The target is an IrrE N-terminal-like domain-containing protein from Bacteria candidate phyla.

Target sequence: MPSTNSLLDKLSSQFPELHFVEGNRFHWQPTKKTIQYDLSDTSFDAHLLHEASHAVLKHTSYQRDIDLIKMERDAWEYAKVTLGPQFDVIIPAAIIHNDMDTYRDWLHERSTCPTCKATGLQIQKKLYQCISCRQTWRVNDARICALRRYKIT

Starting binder sequence: DDDDDDDDLELLLIVASSELRKVFKKEGKEKMEQLIKQKQEQYAKNFPNAKEALRRVAERILAQQ

In silico complex, binder last:
């Protein structure tokens, strides 16, 4: 019964300016004020509140990879502390931890120096520099596609 | 610039925490502590608070047993 999710109905009523669209992943699109949801997800309610939290917090683009981590952390905190109680949803800590692990792993892969394996710091939107050997490298937008890193002199 | 320095250290600590948790689970406490010492020496060159911050990361990992 994909069209009869009670939480989805409640959120649509509470946030009439938001558009909810069925798809194959959970995603917040700030320019279209659209939340995509995945009816097959076994943790549907938690992920839906997470995306709704992005919307309420007015999350948009970010410049540094660490800012994405902060935005994701803040969205989970808002979902757990504010939206969860408001809509009678308890979000298990394991779901939050596992989801945040995917972002921490993403950050780890992007920040690992391709030459010496030490951690680099982000010096521009898609550019890292190793704190040990000073190698610089460019990264792609890997949250949707495979990570690629390109050494730069 | 102060906010950038705090964010840079936070990035280093997030990545270190992820790596240390994996080493602890796979290889045990002694290997995690060896890696902590290595990172403390490396990070303290540019971030004087890094030694204490990494020690607190290790304490949190051990407390989650």
């Amino acid at each position: 019964m994909p069209s009869t999710n009670s939480l989805l109905d409640k959120l649509s009523s509470q946030f009439p300016e938001l558009h909810f669209v069925e798809g194959n992943r959970f995603h917040w699109q700030p320019t279209k004020k659209t939340i995509q949801y995945d009816l097959s997800d076994t943790s549907f309610d938690a992920h839906l509140l997470h995306e709704a939290s992005h919307a309420v917090l007015k999350h948009t683009s970010y410049q540094r990879d660490i800012d994405l981590i902060k935005m994701e952390r803040d969205a989970w905190e808002y979902a757990k502390v504010t939206l969860g109680p408001q809509f009678d949803v308890i979000i298990p800590a394991a779901i939050i931890h596992n989801d945040m692990d995917t972002y921490r792993d993403w950050l780890h892969e992007r920040s690992t120096c391709p030459t010496c394996k030490a951690t680099g710091l982000q010096i521009q939107k898609k550019l890292y520099q190793c704190i040990s050997c000073r190698q610089t490298w460019r990264v792609n937008d890997a949250r949707i596609c495979a990570l690629r890193r390109y050494k730069i002199t | 610039d102060d906010d950038d320095d705090d964010d840079d250290l936070e990035l280093l600590l997030i990545v270190a925490s992820s790596e240390l948790r994996k080493v602890f689970k796979k290889e045990g406490k002694e290997k995690m502590e060896q890696l902590i010492k290595q990172k403390q020496e490396q990070y303290a060159k540019n971030f004087p608070n890094a030694k204490e911050a990494l020690r607190r990361v290790a304490e949190r990992i051990l407390a989650q047993q």

All structures and effects on binding described here are inferred by computation, not measured.

## Step 1: D7S

D7S ranks about level with the starting design, which stays the incumbent. In binder helix 1, D7 rests against target R64 and I66 and forms salt bridges with R64 and K70, but also lies near the target's like-charged D67. Serine replaces all this with a hydrogen bond to R64. Relief from repulsion and the new bond may offset the lost attraction.

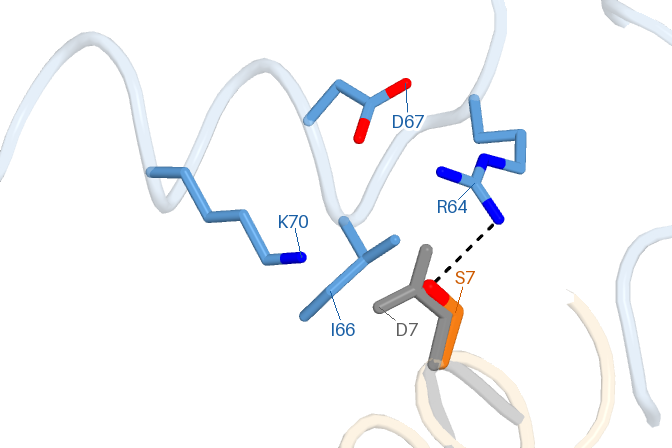
D7S, with the old side chain in gray, the new one in orange, and target R64, I66, D67 and K70 in blue. In every panel, a dashed line is a polar contact in that particular model; the text counts only contacts that most of the models share.

## Step 2: D1N+S18R

D1N+S18R is a better predicted binder and becomes the incumbent. In helix 1, S18 only grazes target D105 and H108. The longer, positive arginine forms salt bridges with target D101 and D105 and lies against R104 despite their shared charge, while binder V15 loses contact with target L107. Binder position 1 has no lasting target contact in either form, so the salt bridges are the likelier cause, though neither mutation is tested alone.

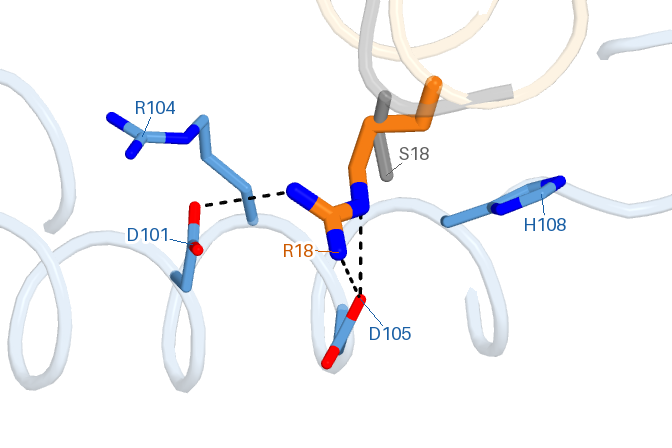
S18R beside target D101, R104, D105 and H108.

## Step 3: L11F+F47L

L11F+F47L ranks worse than the incumbent and is dropped. Binder L11 touches target L107, and phenylalanine extends that contact to I66, S111, L121 and Y128. In a binder loop, L47 keeps the contact F47 has with target L121 and adds I131. Nearby packing shifts too, with binder L12 leaving target L121 and binder Q42 moving from target I131 to S132. The broader contacts do not explain the loss, and either mutation could be responsible.

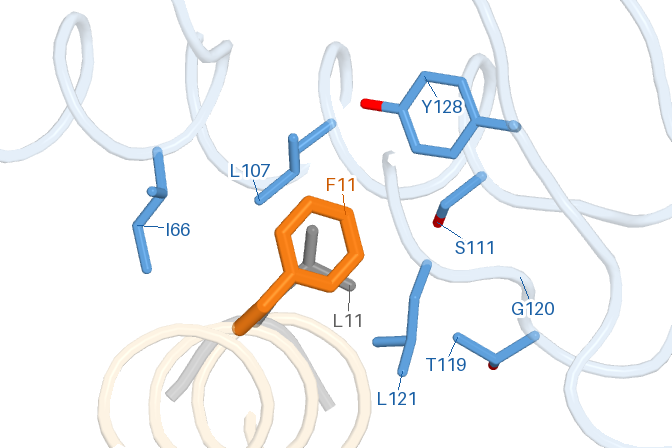
L11F among target I66, L107, S111, L121 and Y128.

## Step 4: I14D+V15N

I14D+V15N is a large predicted loss. Binder I14 lies against target R104 and L107, whereas aspartate finds no stable partner. N15 stays against target T119 and hydrogen-bonds to it, H108 and S111, but binder R18 loses its hold on target D101 and R104. The new bonds probably cannot repay the lost hydrophobic packing and the cost of drawing polar groups out of water.

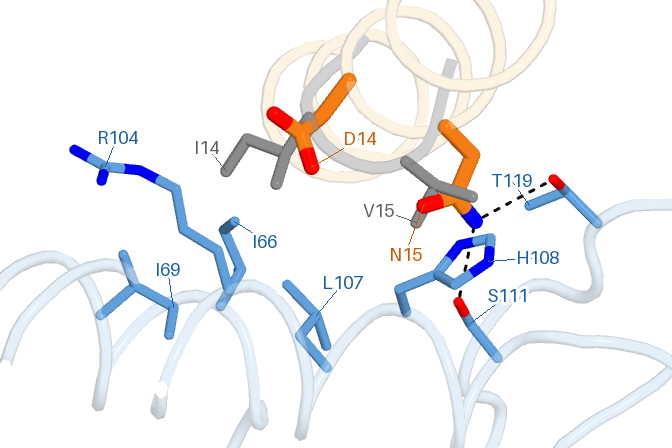
I14D+V15N with target R104, L107, H108, S111 and T119.

## Step 5: E19K+Y43P

With E19K+Y43P, the design ranks far worse. In the incumbent, E19 brushes target H108 and T119, and Y43 in helix 2 sits against target I131. The mutant cannot be placed reliably on the target, so its contacts are unknown. Proline may disrupt helix 2 while removing the aromatic contact, and the charge reversal at position 19 may also contribute.

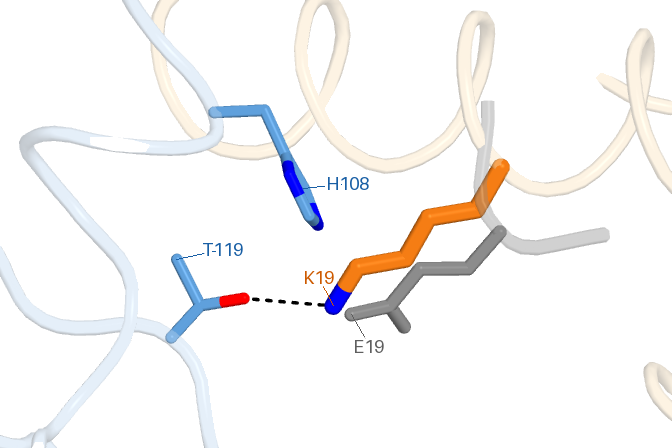
E19K near target H108 and T119.

## Step 6: Q64A

Q64A leaves predicted affinity essentially unchanged, and the incumbent stands. Neither glutamine nor alanine engages the target consistently from this position in binder helix 3, which plausibly explains the indifference.

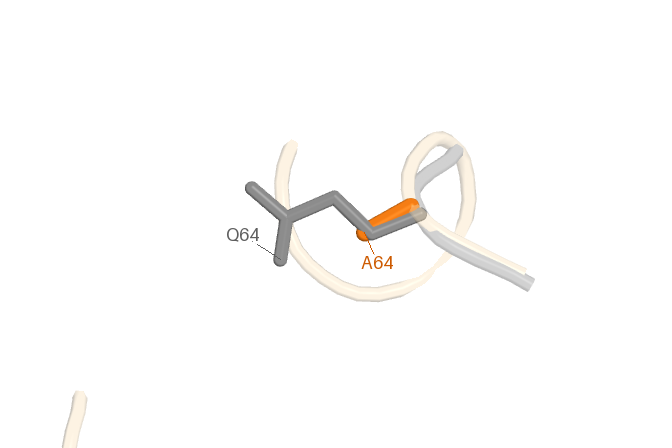
Q64A, with no target residue near enough to be drawn.

## Step 7: V15Q

V15Q is expected to reduce affinity and is not kept. Glutamine preserves valine's packing against target H108 and T119 and adds a hydrogen bond to H108, while binder L12 gains contact with target I131. As in step 4, however, binder R18 loses its salt bridge to target D101 and its packing against R104. An amide at position 15 seems to unsettle the arginine one helical turn away, which compact valine accommodates.

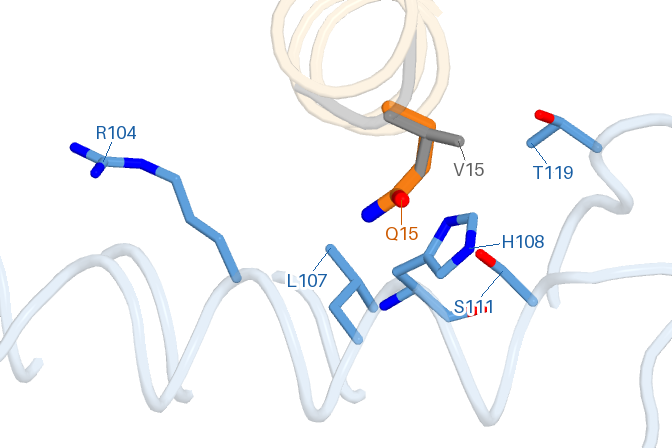
V15Q among target R104, L107, H108, S111 and T119.

## Step 8: D8L+Q42I

D8L+Q42I makes a much poorer predicted binder. Leucine in helix 1 still meets target L121, and isoleucine in helix 2 still meets target I131. Binder L11 takes over from D7 against target I66, and binder V15 regains target L107. These modest shifts do not account for so large a drop, but they show that matching hydrophobic residues to hydrophobic partners is no guarantee of improvement.

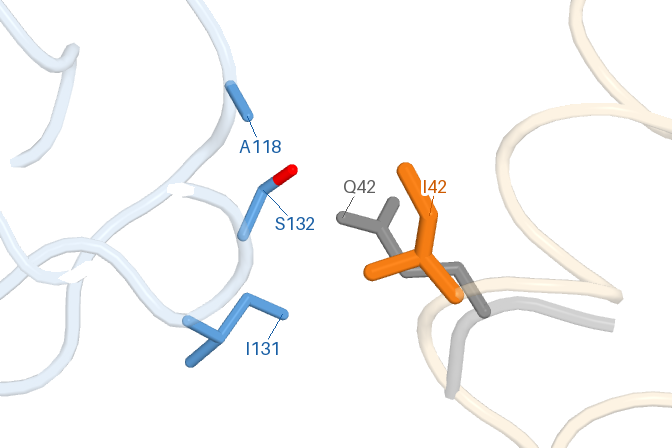
Q42I beside target A118, I131 and S132.

## Step 9: D4N+F47R

D4N+F47R brings neither a clear predicted gain nor a loss, so the incumbent stays. Binder D4's salt bridge to target R64 becomes a hydrogen bond. R47 only skims target L121, where phenylalanine makes a fuller contact, and binder N46 gains a hydrogen bond to the backbone of target I131. Either the original interactions matter little or the new bonds compensate.

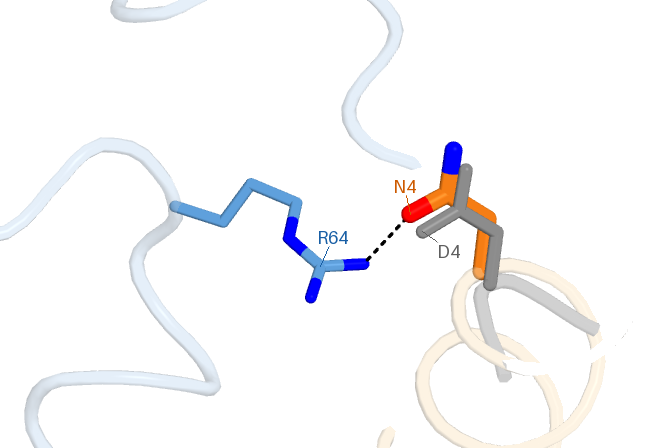
D4N next to target R64.

## Step 10: E19R+Y43R

E19R+Y43R is expected to reduce affinity sharply. Binder E19 lies at the edge of target H108 and T119, and binder Y43 rests on target I131, but with both arginines no dependable complex emerges. As in step 5, a positive charge at 19 accompanies removal of the tyrosine. The drop therefore needs no proline, though the two positions' roles remain entangled.

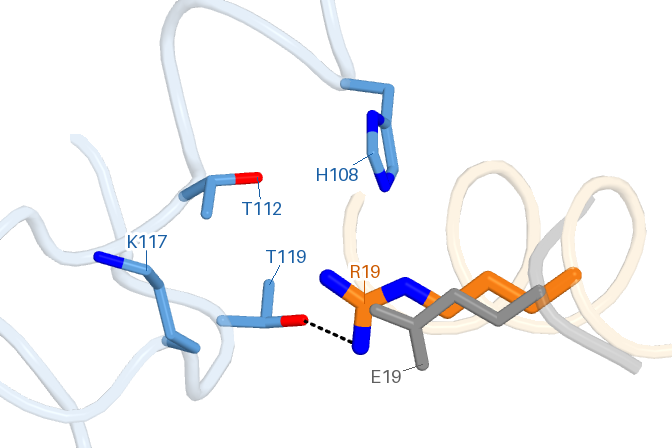
E19R near target H108, T112, K117 and T119.

## Step 11: R18S+E19Q

R18S+E19Q ranks worse and is discarded. Returning binder position 18 to serine removes the salt bridges to target D101 and D105 and the packing against R104, leaving a faint contact with D105. Q19 engages target H108 more closely than glutamate does, adding a hydrogen bond, and binder V15 recovers target L107. Taken with step 2, this suggests that R18 is valuable, although both comparisons include a second mutation.

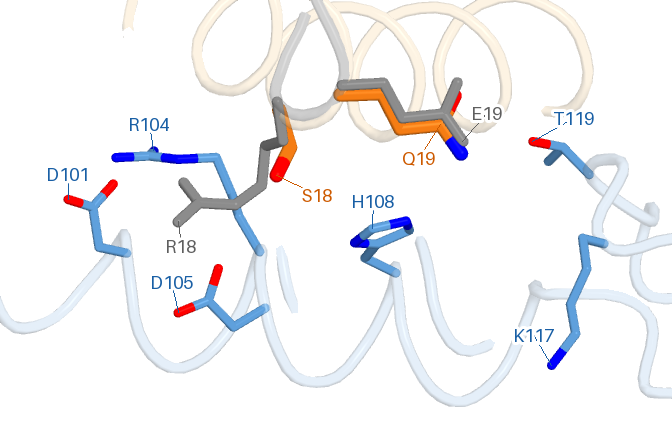
R18S+E19Q with target D101, R104, D105, H108, K117 and T119.

## Step 12: L11V+I14K

A large predicted loss follows from L11V+I14K. The incumbent's L11 and I14 both lie against target L107, with I14 also meeting target R104. The mutant's placement is too uncertain to read contacts from. Valine is shorter than leucine and less suited to a helix, while lysine would bring positive charge toward R104, so either could spoil this patch.

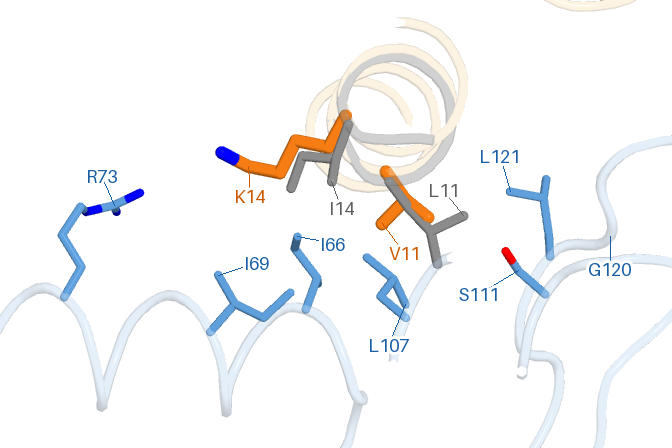
L11V+I14K with target I66, I69, R73, L107, S111 and L121.

## Step 13: L11H

L11H is expected to enhance affinity and gives the new incumbent. Histidine keeps leucine's contact with target L107, reaches L121 and Y128, and hydrogen-bonds to S111. Binder V15 also regains target L107, while binder D7 slips off target I66. As the only mutation, L11H earns the credit. Phenylalanine reaches the same residues in step 3 but cannot form that hydrogen bond, so a ring with a polar atom may be what suits this site.

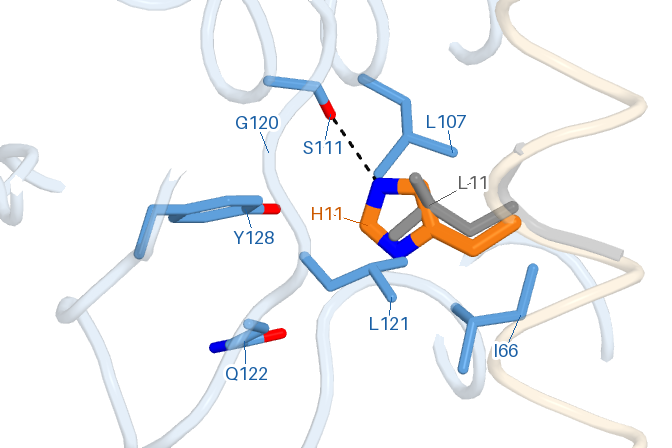
L11H among target I66, L107, S111, L121 and Y128.

## Step 14: Q42M

Q42M ranks about the same as the incumbent and is not adopted. Methionine retains glutamine's contact with target I131 and extends to S132. This extra packing from binder helix 2 appears to be worth little.

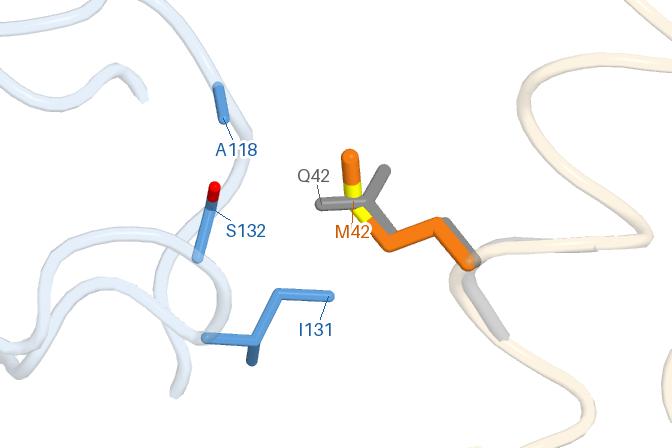
Q42M beside target A118, I131 and S132.

## Step 15: D7N+Q42A

Predicted binding holds steady with D7N+Q42A, and the incumbent is retained. N7 trades the salt bridges to target R64 and K70 for a hydrogen bond to K70, and no longer sets a negative charge beside target D67. A42 loses contact with target I131. Together with steps 1 and 14, this suggests that neither original side chain is essential.

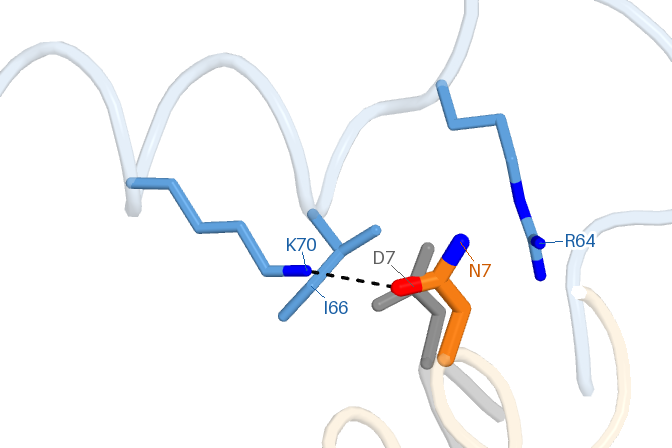
D7N near target R64, I66 and K70.

## Step 16: D8N+I36K

D8N+I36K is a predicted gain and is carried forward. Binder N8 lies against target L121 just as aspartate does, and position 36 in helix 2 has no persistent target contact before or after. The contacts leave the gain unexplained. Removing a charge beside hydrophobic L121 might help, as might lysine's effect on the binder itself, but the two cannot be separated.

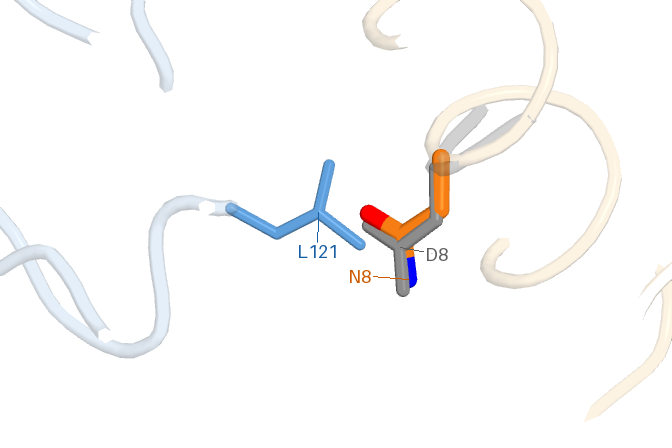
D8N next to target L121.

## The resulting design

The best design carries D1N+D8N+L11H+S18R+I36K. It ranks far better than the start, and its interface is predicted with confidence.

Final binder sequence: NDDDDDDNLEHLLIVASRELRKVFKKEGKEKMEQLKKQKQEQYAKNFPNAKEALRRVAERILAQQ

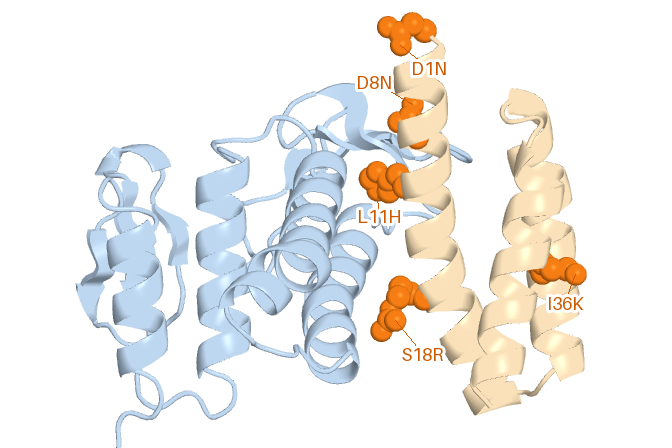
The whole final complex, with the target in pale blue, the binder in pale orange and the side chains that differ from the start as orange spheres.

## What the target wants

The predictions favor an interface carried by binder helix 1, with a mostly hydrophobic center and charged flanks. Histidine at position 11 has the clearest support, combining packing against target L107, L121 and Y128 with a hydrogen bond to S111. Hydrophobic binder I14 and compact V15 cover target R104, L107, H108 and T119. At position 18, a long positive side chain appears to suit target D101 and D105.

In the final model, binder E10 pairs with target R73 and binder L12 lies against target T119, L121 and I131, though neither is varied. Binder N8 offers target L121 a neutral amide, and binder Y43 gives target I131 an aromatic partner. Binder positions 4, 7 and 64 tolerate the neutral replacements tried, and 42 accepts methionine or alanine.

The predictions disfavor glutamine at 15, even with its added hydrogen bond. On the evidence of paired mutations only, they also argue against charge at 14, a positive residue at 19 combined with loss of Y43, and leucine at 8 combined with isoleucine at 42.